Fitting a minibinder to GTP pyrophosphokinase

The surface this binder covers on GTP pyrophosphokinase is formed mostly by two helices near the start of the target chain, along with the loop between them and the beginning of a third helix. Nonpolar side chains run across the middle, and charged ones sit around the rim. The binder, 69 residues long, lays two helices of its own over this patch.

Target sequence: MTLQEQLIRATGIAAEAHTGQFDKNGQPYLGHVVRVMSAGHTLKEKIAGVLHDVVEDSAWTFEALTNEGFSPEIVEAVKALTHDESETYGEYLVRLAKNPLAVRVKLNDLTDNMDIRRLKELDDKAVARIRRYLNAYKFLTESPTLQTE

Starting binder: QSLFSEKDIQEIADYLIKVARRKAKKNPGKGKQALFFAVWVIRALRSDDDDDDADDDDDDDDDAARRRQ

Here is the predicted structure of the unmutated complex.
């Protein structure tokens, strides 16, 4: 598949996977998905962005994505973006930081998650989440992977 | 520097509309969500053409937004 064909396929998969899901503010999760896709500057960033939670939040697997014809670079980025229950959040970020495409997509994910204009309330739980996201963002922007070239 | 031709955007739209119709058969609220996603995707891809989109936002459905399912 070309990158354009991969994006077409990816949007369909995300629609299948995320329709009926809601974010913490009760809004359709697909809104988050499209905003992360839109923030990508390249086709690869858009494809990985629209797919970034598909394995984590649905029955899709990394093998199924490969069998659909997604390129290895895209599948590896989605693997890097997927938090494994066996990892702490810190361990997850260290692993993710080794993948340049995943870092770019994760920064877009964190940016969307930190957009407090969409919060119903800024309660203590929301503050704690925002603090964690900001720390992750700083960690990744200081990563050697982004500092190459 | 258009990443997508109008033909590419139309193919995405056609595909996502098929998904929305399938979801609507099981649950009309899910059909609506999938259709809104199709619209959002198309608008996002057109704005990447280095130009503004036309805001076609008319009236809000200020109470039709019941999240039925």

Nothing here is measured in a lab: the structures and the effects on binding are all computed predictions. Each step makes one mutation in the template, the best design so far, and is compared with it.

We begin with F37I, in the binder's second helix, and predicted affinity decreases sharply. In the template, F37 rests on the target's T11, A15, L30, V33 and V34, bridging two target helices. The variant has no reliable binding pose, so its contacts can't be read. Isoleucine is also hydrophobic, but it is smaller and branches close to the backbone, and it probably can't fill the space that the ring does.

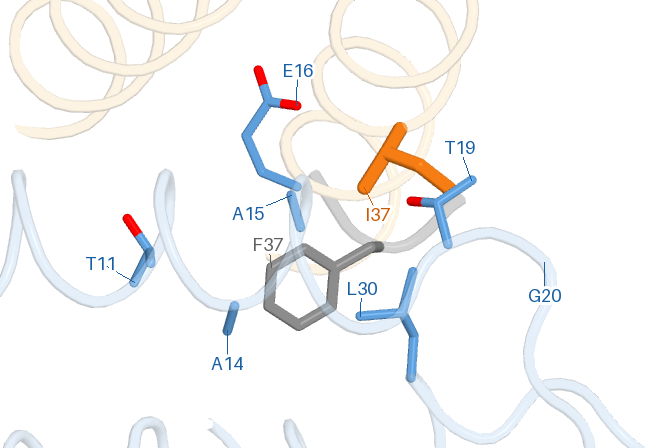
F37I, with the variant laid onto the template's pose near target T11, A15 and L30, showing the old side chain in gray, the new one in orange and target residues in blue. Dashes in these pictures mark polar contacts in a single prediction; the discussion ignores those that don't recur across predictions.

With Q33W, predicted affinity decreases. The binder's Q33 hydrogen-bonds to the backbone of target G20 and lies against F22 and P28 in the target's loop. With tryptophan there, the binder's placement becomes uncertain. A bulky, rigid ring may be a poor fit where a slender polar side chain reaches in to the backbone.

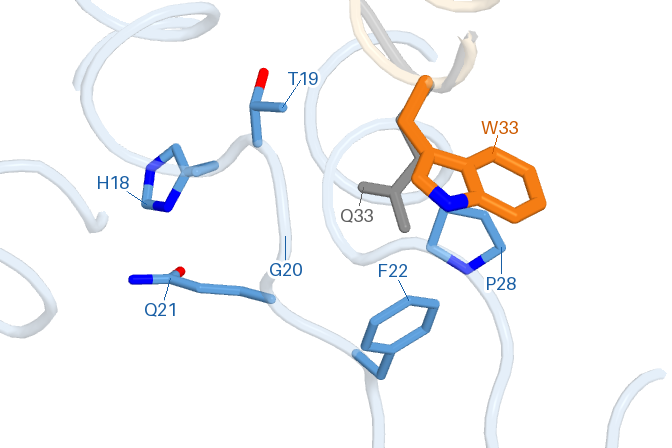
Q33W beside target G20, F22 and P28.

Next comes K30L, which increases predicted affinity. At the start of the second helix, the binder's K30 touches target T19 and G20 without forming a salt bridge. Leucine keeps only the T19 contact, and may suit that threonine's methyl group better than a charged lysine does. Elsewhere, binder D8, Q33 and L45 gain contacts with target Q4, T19 and K46 respectively, so the benefit may be spread across the interface. K30L joins the template.

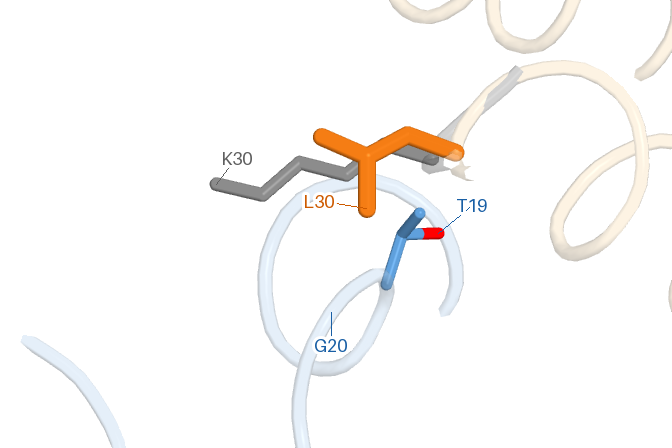
K30L next to target T19 and G20.

E11M, in the first helix, leaves predicted affinity about the same. Glutamate and methionine both lean on target I8. The pose shifts and binder I12 picks up target L7, but a greasier side chain at position 11 brings no net benefit, and the template keeps E11.

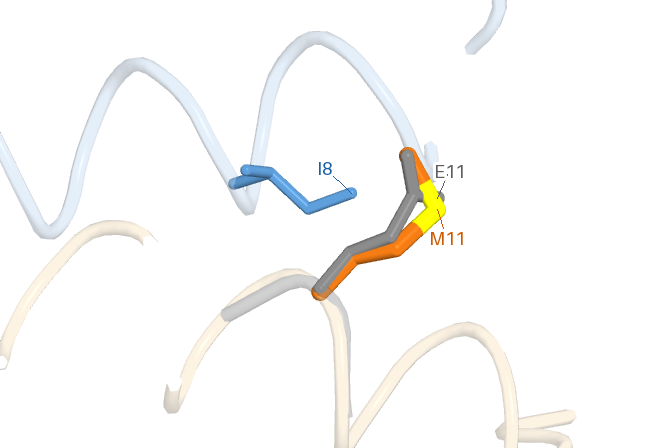
E11M against target I8.

Predicted affinity also holds steady with D8P. Proline touches target Q4 just as the binder's aspartate does, which suggests that this contact doesn't need a charge. Position 8 is near the start of the first helix, where proline is often tolerated. The mutation isn't kept.

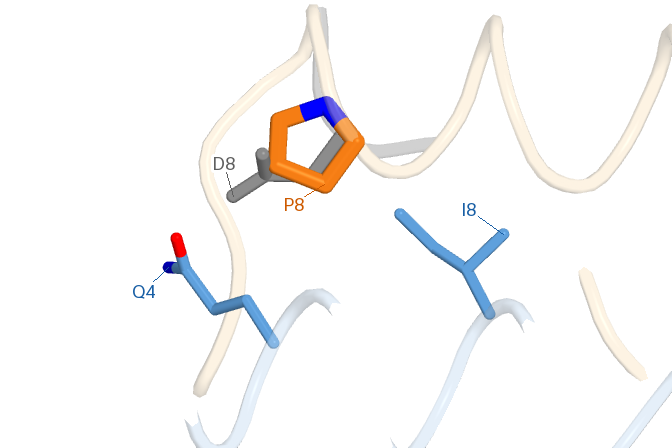
D8P near target Q4 and I8.

For W40Q, predicted affinity increases. The binder's W40 spreads over target L30, G31 and V34, whereas glutamine touches only V34. Binder Y15 also loses its packing against target R9, and binder Q33 against T19. A thinner set of contacts doesn't explain the gain, though it suggests that the large ring was contributing less than it seemed to. The template is now K30L/W40Q.

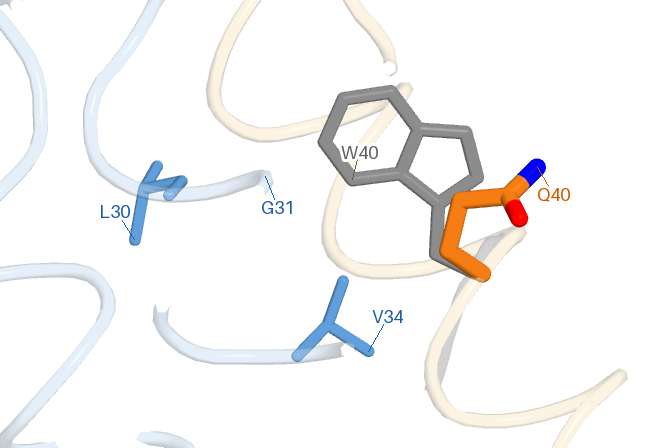
W40Q alongside target L30, G31 and V34.

One helical turn along, A44L decreases predicted affinity. The binder's alanine already touches target S38, and leucine finds no further partner, while binder D8 loses contact with target Q4. The larger side chain may crowd a small polar neighbor and nudge the binder out of position. A44 stays.

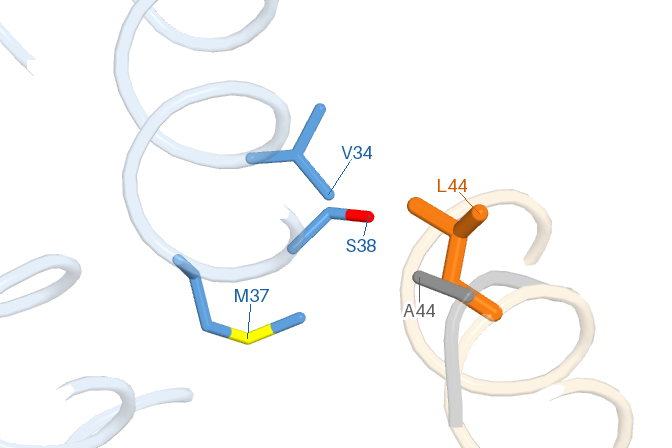
A44L with target V34, M37 and S38.

S2P makes no real difference to predicted affinity. Neither residue has a lasting contact with the target from this spot in the binder's opening loop. Binder Y15 regains packing and a hydrogen bond with target R9, but with no overall gain, and the template is unchanged.

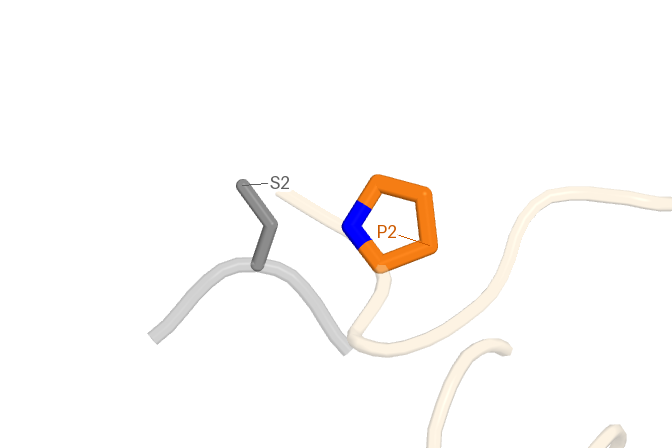
S2P, with the old binder laid onto the new pose and no target residue close enough to draw.

L16K brings a large decrease in predicted affinity. From the middle of the first helix, the binder's L16 sits on target T11, and the lysine variant has no dependable pose. The likely trouble is a charge placed in the nonpolar center of the interface, where it would lose water without gaining a partner. Losing the leucine may also loosen the binder's own helix packing.

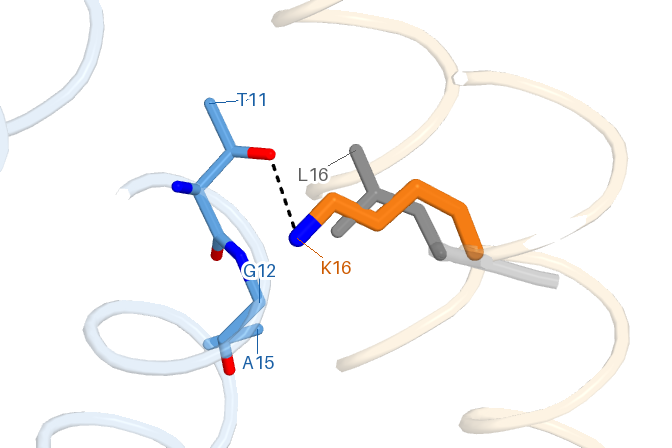
L16K facing target T11, G12 and A15.

Next door, Y15E increases predicted affinity. The binder's tyrosine covers target I8 and G12, and glutamate retains only G12. Binder V19 now reaches G12 as well, while binder A44 leaves target S38. Removing the ring may let the first helix settle closer over the glycine. Target R9 is nearby and could favor an acidic neighbor, but no salt bridge appears. The mutation carries forward, making the template Y15E/K30L/W40Q.

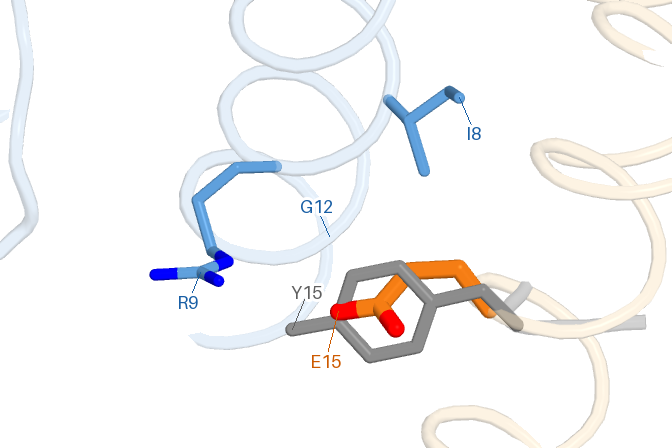
Y15E near target I8, R9 and G12.

Q33E leaves predicted affinity essentially level. In this template the binder's Q33 lies against target T19 and P28 and hydrogen-bonds to the G20 backbone, and glutamate does all the same things. Together with the tryptophan result, this suggests that a slim polar shape matters more here than charge. Q33 is retained.

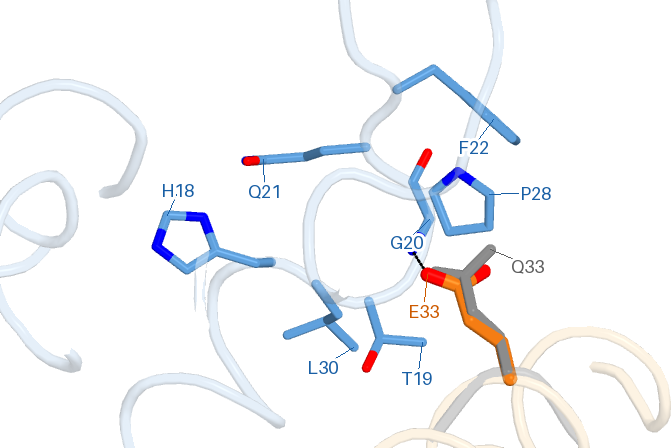
Q33E beside target T19, G20 and P28.

With I12R, predicted affinity decreases steeply. The binder's I12 nestles against target L7 and I8, and arginine holds on to I8 alone. The surroundings rearrange too: binder F4 trades target K46 for Q4, D8 and E11 lose their contacts with target Q4 and I8, and V41 gains target T11. A long, charged side chain seems to disrupt this hydrophobic patch, so I12 stays.

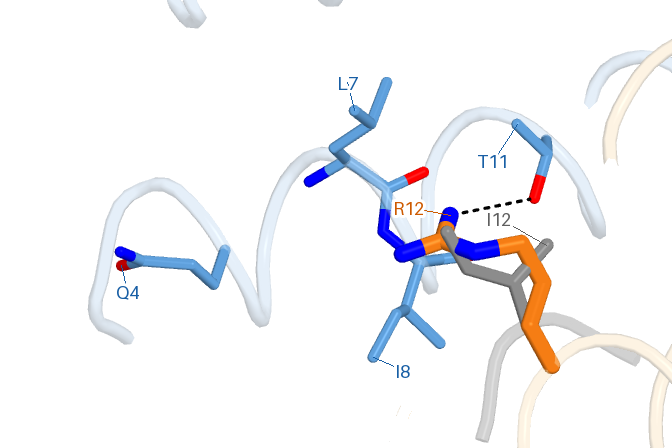
I12R among target Q4, L7, I8 and T11.

D50P has little effect on predicted affinity. Position 50 lies farther along the binder's second helix, and neither residue stays in touch with the target. The salt bridge between binder D48 and target K46 disappears at no clear cost, hinting that it adds little. The template keeps D50.

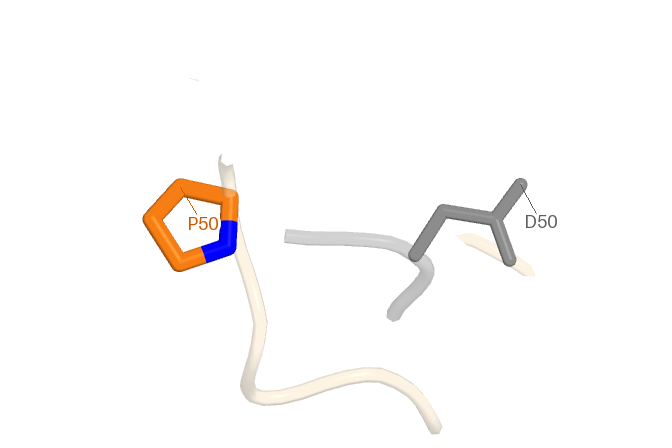
D50P, with the old binder laid onto the new pose and no target residue near enough to show.

Predicted affinity decreases with L45E. The binder's L45 contacts target L7, M37 and K46. Glutamate gives up L7, keeps the other two and forms a salt bridge with K46. Binder V41 loses target V34, and binder L3 and F4 swap partners between target Q4 and K46. The new ion pair apparently doesn't repay the cost of putting a charge beside nonpolar residues, and the mutation is dropped.

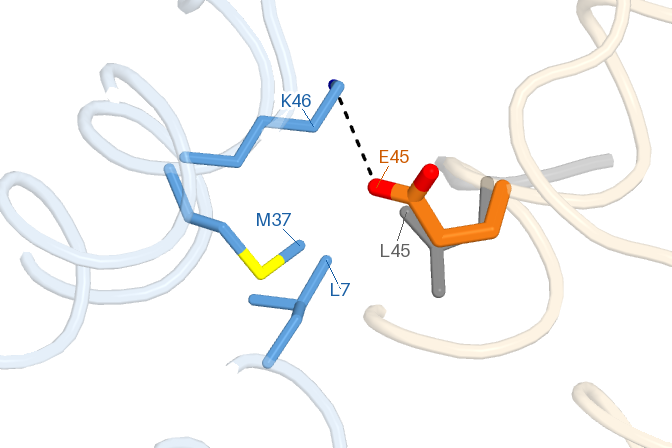
L45E with target L7, M37 and K46.

At the same position, L45V leaves predicted affinity about where it was. The shorter valine has no consistent contact with the target, and binder V41 again loses target V34. Since those losses are tolerated, glutamate's penalty more likely comes from its charge than from missing leucine contacts. The template keeps L45.

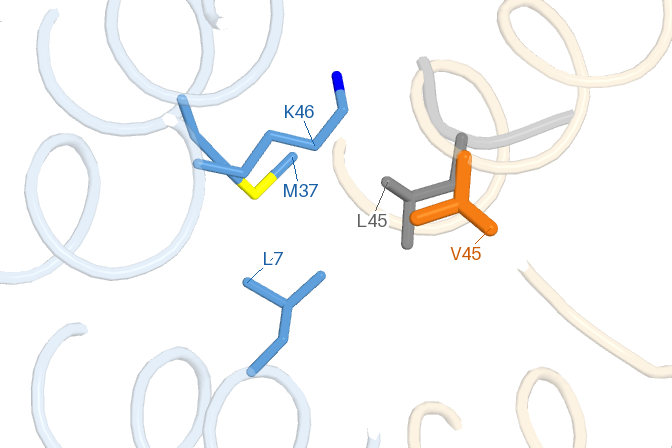
L45V near target L7, M37 and K46.

A34H decreases predicted affinity by a wide margin. The binder's A34 only grazes target T19 and L30. Histidine presses against target A15 and T19, hydrogen-bonding to the backbone of the first and also to the second, and binder A44 regains target S38. However, binder V19 comes off target G12, and binder L3 and K23 lose hydrogen bonds to target Q4 and the E16 backbone. The ring probably acts as a wedge, making local contacts while lifting the first helix. A34 stays.

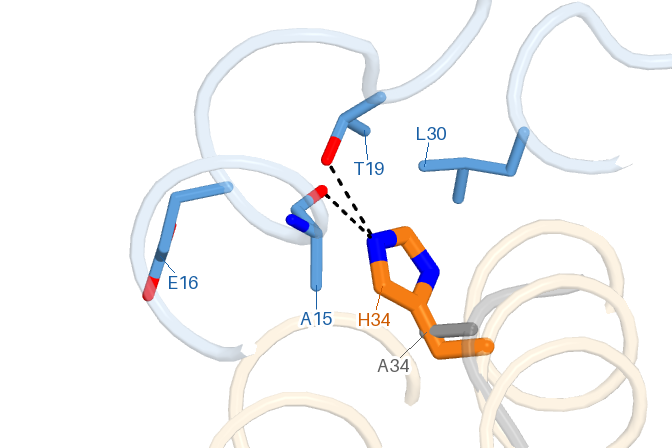
A34H among target A15, E16, T19 and L30.

D8G produces no clear change in predicted affinity. Glycine gives up the aspartate's contact with target Q4 and just brushes I8. The binder's opening loop adjusts: F4 leaves target K46 for Q4 and I8, and S5 replaces L3 in making a backbone hydrogen bond to Q4. As with proline, position 8 looks forgiving, and the template is unchanged.

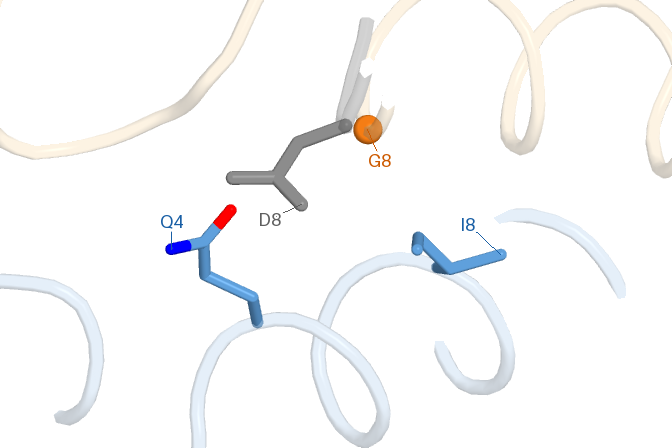
D8G near target Q4 and I8.

The best design is therefore Y15E/K30L/W40Q. Its predicted affinity is far higher than that of the starting binder, and its interface is modelled with confidence.

Final binder: QSLFSEKDIQEIADELIKVARRKAKKNPGLGKQALFFAVQVIRALRSDDDDDDADDDDDDDDDAARRRQ

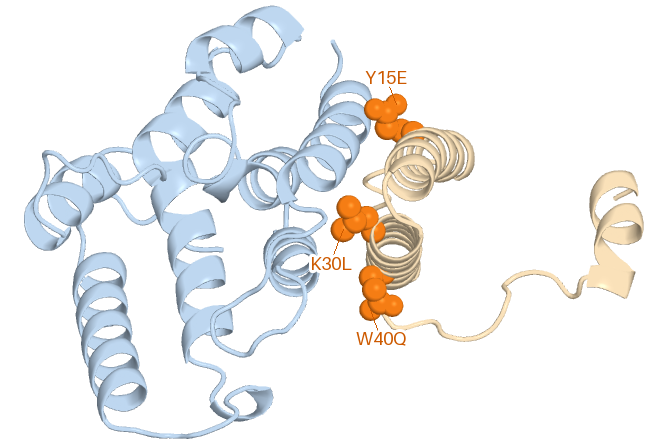
The whole final complex, with the target in pale blue, the binder in pale orange and the side chains that differ from the start as orange spheres.

For this target, the predictions favor a hydrophobic center carried by binder positions 12, 16 and 37. Position 12 suits an aliphatic side chain against target L7 and I8, and position 16 suits one against T11. Position 37 prefers phenylalanine, spanning target A15, L30, V33 and V34, over the smaller isoleucine. Alanine is favored over the larger residues tried at 34 and 44, and position 45 takes leucine or valine.

Around that center, the predictions favor glutamate at 15 and glutamine at 40 over large aromatics, leucine at 30 against target T19, and glutamine or glutamate at 33 to reach the target's G20 backbone. Binder R22 and K23 pair with target E16 in both the starting and final designs, though neither was varied. Positions 2, 8, 11 and 50 tolerate the changes tried. The things to avoid are positive charge at 12 or 16, negative charge at 45, and added bulk at 33, 34 or 44, even when the new side chain offers a hydrogen bond or salt bridge of its own.